# Side-chain swaps in a minibinder against an anti-sigma factor

The target is the 10 kDa anti-sigma factor from Gelderlandvirus.

Target sequence: MTKFEVAREVVTIASLLIKFGRDDIVDKRDNFIAFINETMSGDKNWKRLNQSNFRKIISDLTVEEKGMLVEEFNEGFEDVYRHLTMHTNK

Starting binder: SEEEGGEGGEEELRRLRREAKKVHDRLVRAARKYANPKNRAEYQGIERIAPYYLLHVEHLRSAREARRVLNKFKERADFFIEKMEEEAAAEQ

The predicted pose of the binder on its target:
């Protein structure tokens, strides 16, 4: 699975949770990472996410890759991206 | 767990795997049924992740652990299906 494909699955799961009223899971990064790892645990090729590699996967998205996600997720991607990059001060 | 191994445990594992397949199929059918241009990315995502839950159950050698994972899969599938049905109703 490529780095972009990992990012797309992360965005997909976040978009699903937000769409279905569970942005509370997405907004607490530790909970969201646990949710993703649990969801993907059936795939032996899935490398478990942690805080460090999660941030890098999201921050390394290029302008082109973000454009592809905007096209795939329509107007919802910007909201998802905001949730995924939200800084927690508490 | 090791204590549910053996011939009886293998029969229970086979039953749990068949049930997981039914849950998987029900979830995928719902995602396909309710898909539309506005939700295609998310619903195709459900179709991609549903096999991972099934594989998780299929990879376990303990009936106890497989039952635990299957019960979680059922809960998640029911949640996703309910939400997909609610979204479809709201579109009308």
């Amino acid at each position: 699975m490529t780095k972009f494909e990992v990012a797309r699955e992360v965005v997909t799961i976040a978009s699903l949770l937000i769409k279905f009223g569970r942005d509370d899971i997405v907004d607490k990064r530790d909970n969201f990472i646990a949710f993703i790892n649990e969801t993907m645990s059936g795939d032996k090729n899935w490398k478990r996410l942690n805080q460090s590699n999660f941030r890098k996967i999201i921050s390394d998205l290029t302008v082109e890759e973000k454009g592809m996600l905007v096209e795939e997720f329509n107007e919802g991607f910007e909201d998802v991206y905001r949730h995924l990059t939200m800084h927690t001060n508490k | 767990s090791e204590e549910e191994g053996g011939e009886g445990g293998e029969e229970e594992l086979r039953r749990l795997r068949r049930e997981a397949k039914k849950v998987h199929d029900r979830l995928v059918r719902a995602a396909r049924k309710y898909a539309n241009p506005k939700n295609r990315a998310e619903y195709q995502g459900i179709e991609r992740i549903a096999p991972y839950y099934l594989l998780h159950v299929e990879h376990l050698r303990s009936a106890r652990e497989a039952r635990r994972v299957l019960n979680k899969f059922k809960e998640r599938a029911d949640f996703f299906i309910e939400k997909m049905e609610e979204e479809a109703a709201a579109e009308q």

All structures and binding outcomes here are computed predictions, not laboratory measurements.

## Step 1: A41T + E42M

In the starting binder, our first reference, A41 on helix 2 touches target E72 and F73. Binder E42 hydrogen-bonds to target S15 and lies against L16, K19 and F73.

The thing to know about this pair is that it greatly weakens the predicted interaction. T41 adds a hydrogen bond to the target's E72 backbone, but M42 loses the bond to S15 and the contacts with L16 and F73. Those losses may outweigh the gain, though neither swap is isolated.

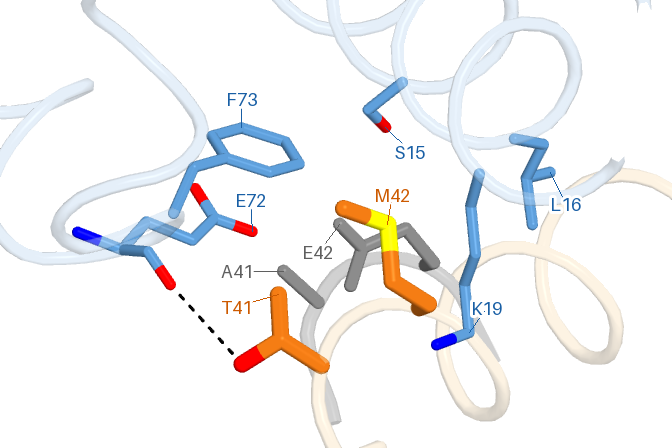
A41T + E42M near target S15, K19, E72 and F73, with old side chains gray, new ones orange and target residues blue. These views use one predicted model apiece and draw its polar contacts as dashes; some don't hold up in repeat predictions, and the text doesn't count them.

## Step 2: Y52E

Binder Y52, on helix 2, rests against target M40, G42 and D43.

It seems that Y52E, placed in the reference, is very unfavorable to predicted binding. The binder docks differently, with E52 forming a salt bridge to target R22. Repulsion from the acidic D43 may disfavor the original placement.

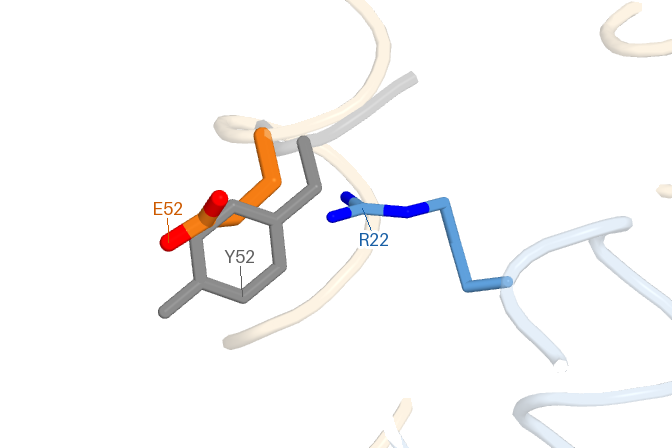
Y52E and target R22, with the old binder overlaid on the new pose.

## Step 3: A41W + Y52R

These swaps replace the alanine beside target E72 and F73 and the tyrosine beside target M40, G42 and D43.

Modeled binding deteriorates versus the reference. W41 touches target S15 and F73, while R52 touches M40 and pairs with D43. Binder E42 also gains a salt bridge to target K19. The charge pairs look sensible, so tryptophan's bulk is a plausible, unproven cause.

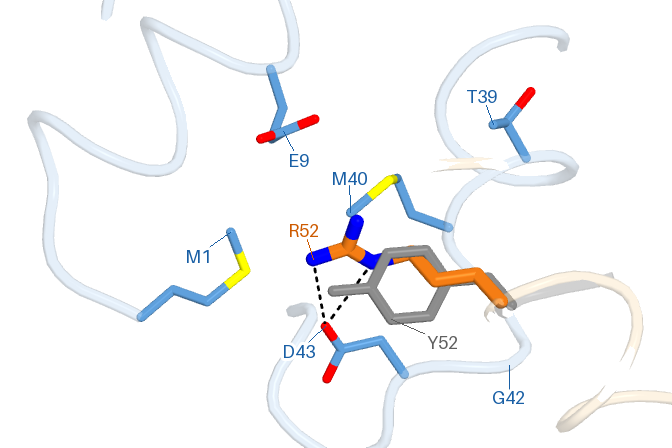
Y52R among target T39, M40, G42 and D43.

## Step 4: K83M

Binder K83, on helix 3, lies against target F20.

With methionine here, binding drops sharply, per the model. M83 still touches F20, and binder R48 gains packing against target E9, so the contacts do not explain the drop.

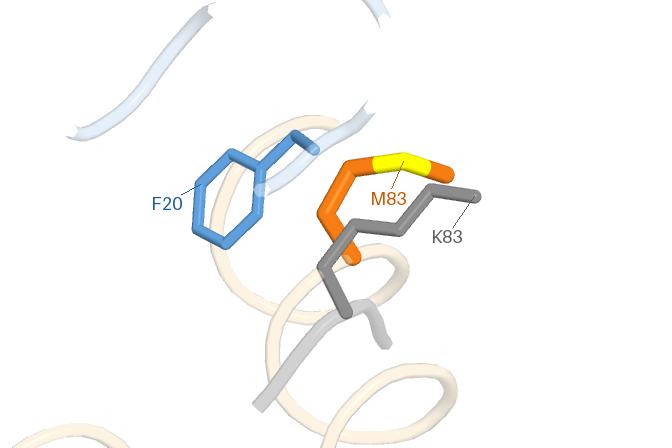
K83M beside target F20.

## Step 5: F80W

Binder F80, also on helix 3, meets target F20 too.

The modeled complex suggests that F80W loosens binding considerably versus the reference. W80 keeps that contact and adds no other. Its double ring may be too large for the site.

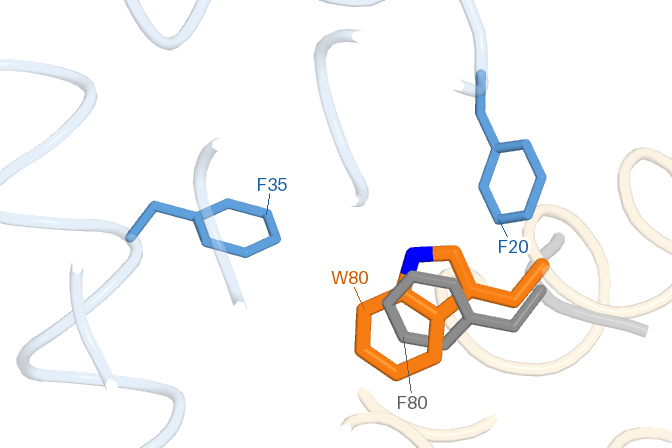
F80W with target F20 and F35.

## Step 6: E42Y + K83L

This step replaces the glutamate bonded to target S15 and the lysine touching target F20.

The thing to know is that the predicted interaction becomes far weaker. The binder can no longer be placed reliably, so there are no new contacts to interpret and no way to divide the blame.

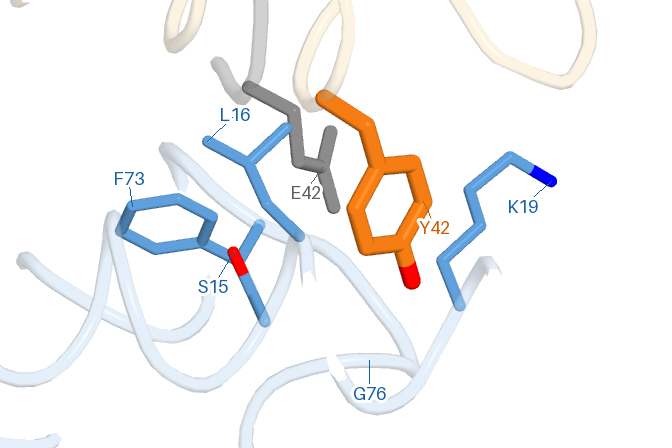
E42Y with target S15, L16, K19 and F73.

## Step 7: Y52R + V57I

Binder Y52 touches target M40, G42 and D43, whereas V57, further along helix 2, has no consistent target contact.

This pair seems favorable to predicted binding, and both swaps enter the reference. R52 lies against M40 and forms a salt bridge with D43, I57 still lacks a regular partner, and binder Y53 loses its hydrogen bond to target T39. Charge pairing is the likeliest reason, although isoleucine could help indirectly.

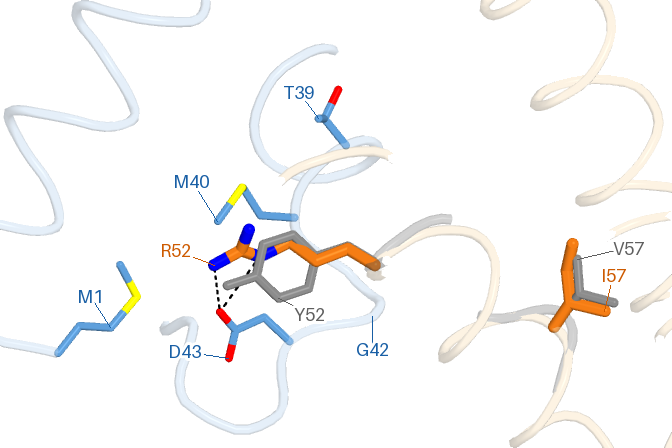
Y52R + V57I with target T39, M40, G42 and D43.

## Step 8: E42L + H56R

Binder E42 bonds to target S15 and touches L16 and K19. Binder H56, on the same helix, bonds to target S41 and touches G42.

Computed binding deteriorates badly versus the new reference. R56 preserves histidine's contacts. L42 reaches target F73 but cannot hydrogen-bond to S15, and binder Y43 leaves target F20. Position 42 therefore looks the more suspect.

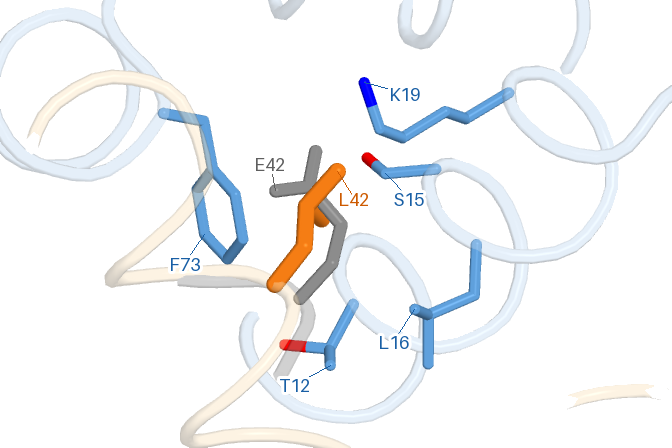
E42L near target S15, L16, K19 and F73.

## Step 9: I46F + K83F

Binder I46, on helix 2, sits against target L16, and binder K83 against target F20.

With phenylalanine at both, predicted binding falls steeply. Each ring keeps its partner, and binder K38 and E42 gain polar bonds to target K19. However, binder R52 leaves target M40, binder H56 loses its bond to target S41, and binder F79 leaves target F20. The added bulk may shift the helices.

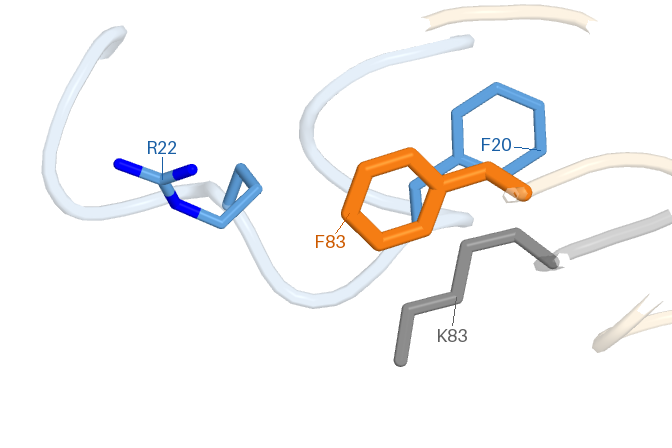
K83F beside target F20 and R22.

## Step 10: K83V

The binder lysine against target F20 now becomes a short, branched valine.

The modeled complex suggests that K83V loosens binding. V83 still touches F20, and new bonds to target K19 appear, but the bond to target S41 disappears and binder F79 leaves target F20 and R22. Since methionine also fares poorly, lysine's charge may matter along with its length.

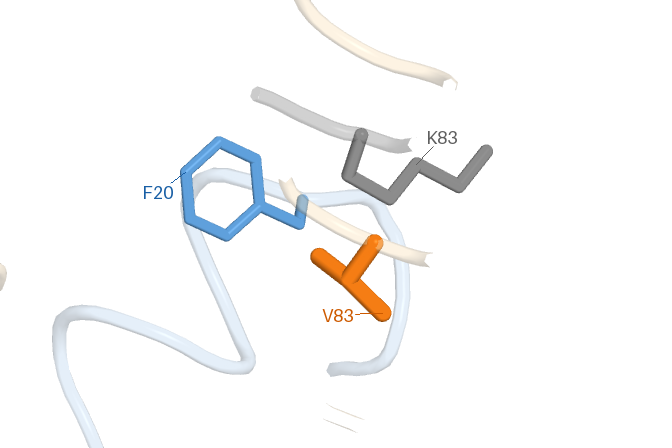
K83V beside target F20.

## Step 11: A41F + F79E

Binder A41 touches target E72 and F73, while binder F79, on helix 3, covers target F20 and R22.

The thing to know about these swaps is that they severely weaken the modeled interaction. The binder sits differently, with F41 against target R8 and E72 and E79 making no lasting contact. Crowding at 41 and the missing ring at 79 could both contribute.

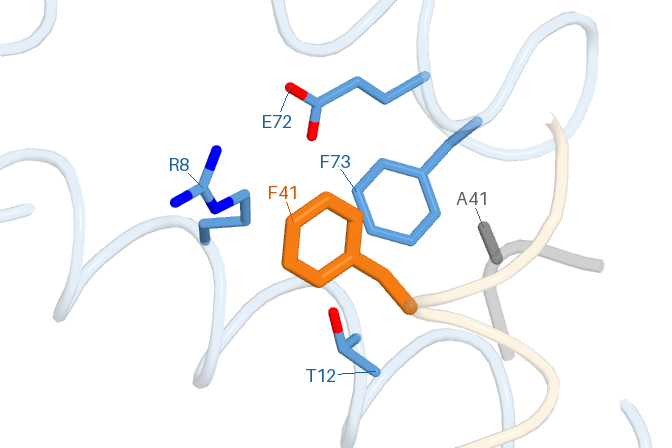
A41F among target R8, T12, E72 and F73.

## Step 12: F79E + E87D

Binder F79 contacts target F20 and R22, and binder E87, later in helix 3, forms a salt bridge with target K19.

In the reference, this combination seems unfavorable to predicted binding. E79 has no stable partner, and D87 only grazes K19 and F20, probably because aspartate is too short to keep the bridge. Gains elsewhere, including binder Y43 against target L16, apparently do not compensate.

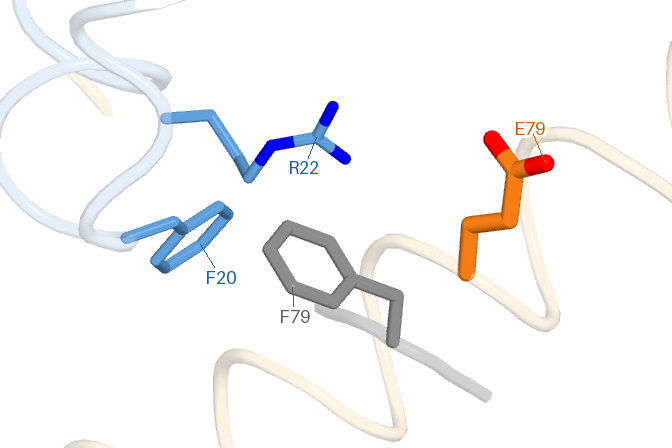
F79E with target F20 and R22.

## Step 13: F79Q

Here only the binder ring covering target F20 and R22 changes, to glutamine.

Predicted binding deteriorates markedly. Q79 merely brushes R22, although helix 2 gains contacts with target I13, S41 and G42. A flat ring probably covers F20 and the arginine's hydrocarbon stem better than a flexible amide can.

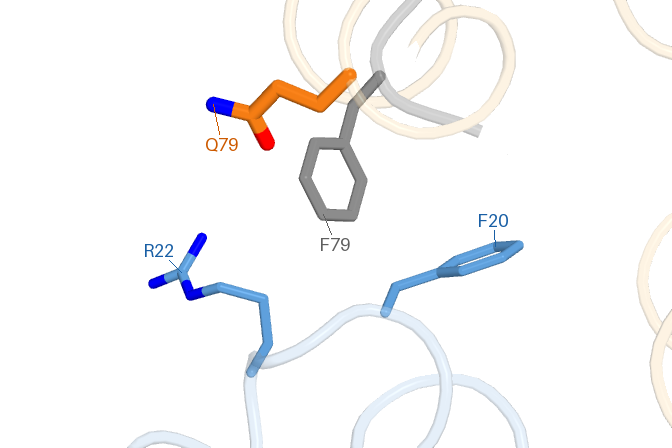
F79Q with target F20 and R22.

## Step 14: F80Y

Binder F80 touches target F20, and this swap adds a hydroxyl to its ring.

Binding rises, per the model, and Y80 joins R52 and I57 in the reference. The tyrosine touches target L16 as well as F20, and binder M84 now meets F20 too. This modest extension seems to improve the fit without tryptophan's width, and no new hydrogen bond appears.

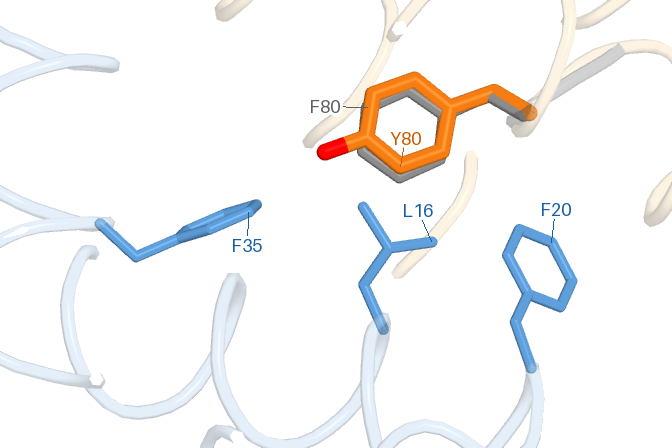
F80Y among target L16, F20 and F35.

## Step 15: E42L + Y80F

Binder E42 bonds to target S15, and binder Y80 touches target L16 and F20.

The modeled complex suggests that this pair loosens binding greatly. L42 trades the S15 bond for contact with target F73, F80 loses L16, and binder Y43 and M84 both leave F20. Because Y80F undoes the previous gain, leucine cannot take all the blame.

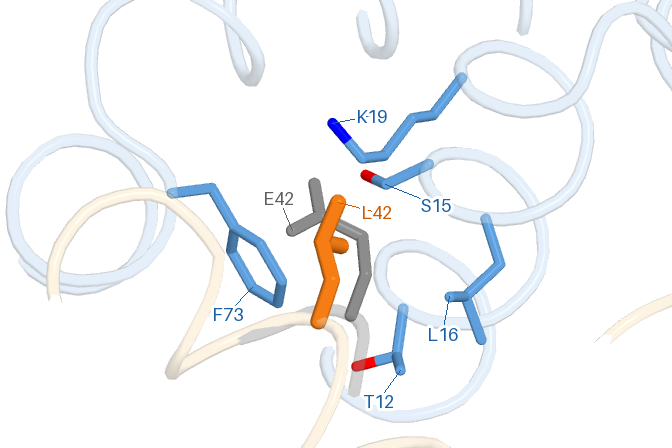
E42L beside target S15, L16, K19 and F73.

## Step 16: E42L

Binder Y80 stays, and only E42 changes, where it bonds to target S15 and touches L16 and K19.

The thing to know about E42L alone is that it weakens the predicted interaction by a wide margin. Leucine touches all three residues and adds target F73, but the hydrogen bond is gone. Binder Y80 also leaves target L16, and binder M84 leaves target F20, suggesting that glutamate helps align the wider interface.

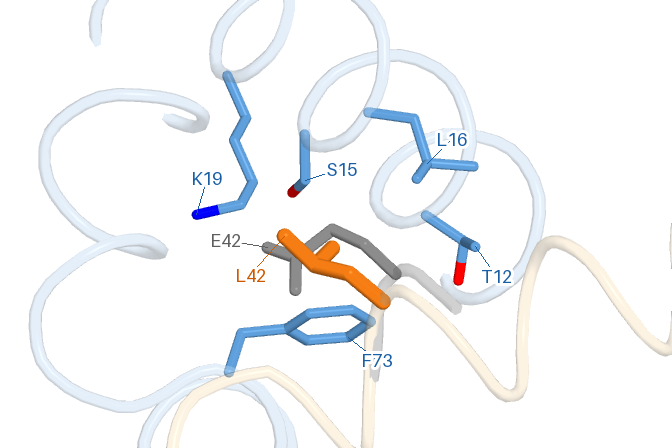
E42L with target T12, S15, L16, K19 and F73.

## What this target wants from a binder

The best design is the reference from step 14, carrying Y52R + V57I + F80Y. It is predicted to bind far better than the starting binder, with a confidently modeled interface.

Final binder: SEEEGGEGGEEELRRLRREAKKVHDRLVRAARKYANPKNRAEYQGIERIAPRYLLHIEHLRSAREARRVLNKFKERADFYIEKMEEEAAAEQ

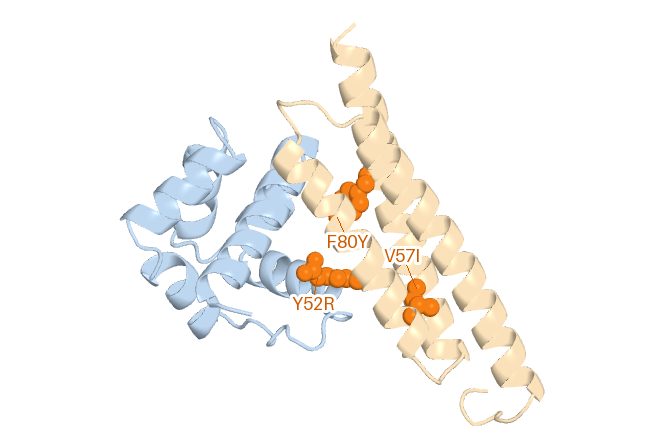
The final complex, with the target pale blue, the binder pale orange and the side chains from Y52R + V57I + F80Y as orange spheres.

The predictions favor a closely fitted patch around target L16 and F20, with phenylalanine at binder position 79, tyrosine at 80 and lysine at 83, supported by binder Y43, I46 and M84.

Around that patch, they favor matched polar partners: glutamate at 42 for target S15, and probably arginine at 52 for target D43 and glutamate at 87 for target K19, though neither of those last two is tested alone. The best design also keeps salt bridges from binder R48 and R76 to target E9 and E38, and the hydrogen bond from binder H56 to target S41.

The predictions disfavor hydrophobic replacements at binder positions 42 and 83, glutamate at 52, a polar side chain at 79 and tryptophan at 80. Larger residues at 41 and 46 also look risky, but only paired swaps support that. Here, a swap that adds contacts often loses others and lowers predicted binding, so judge it across the whole interface.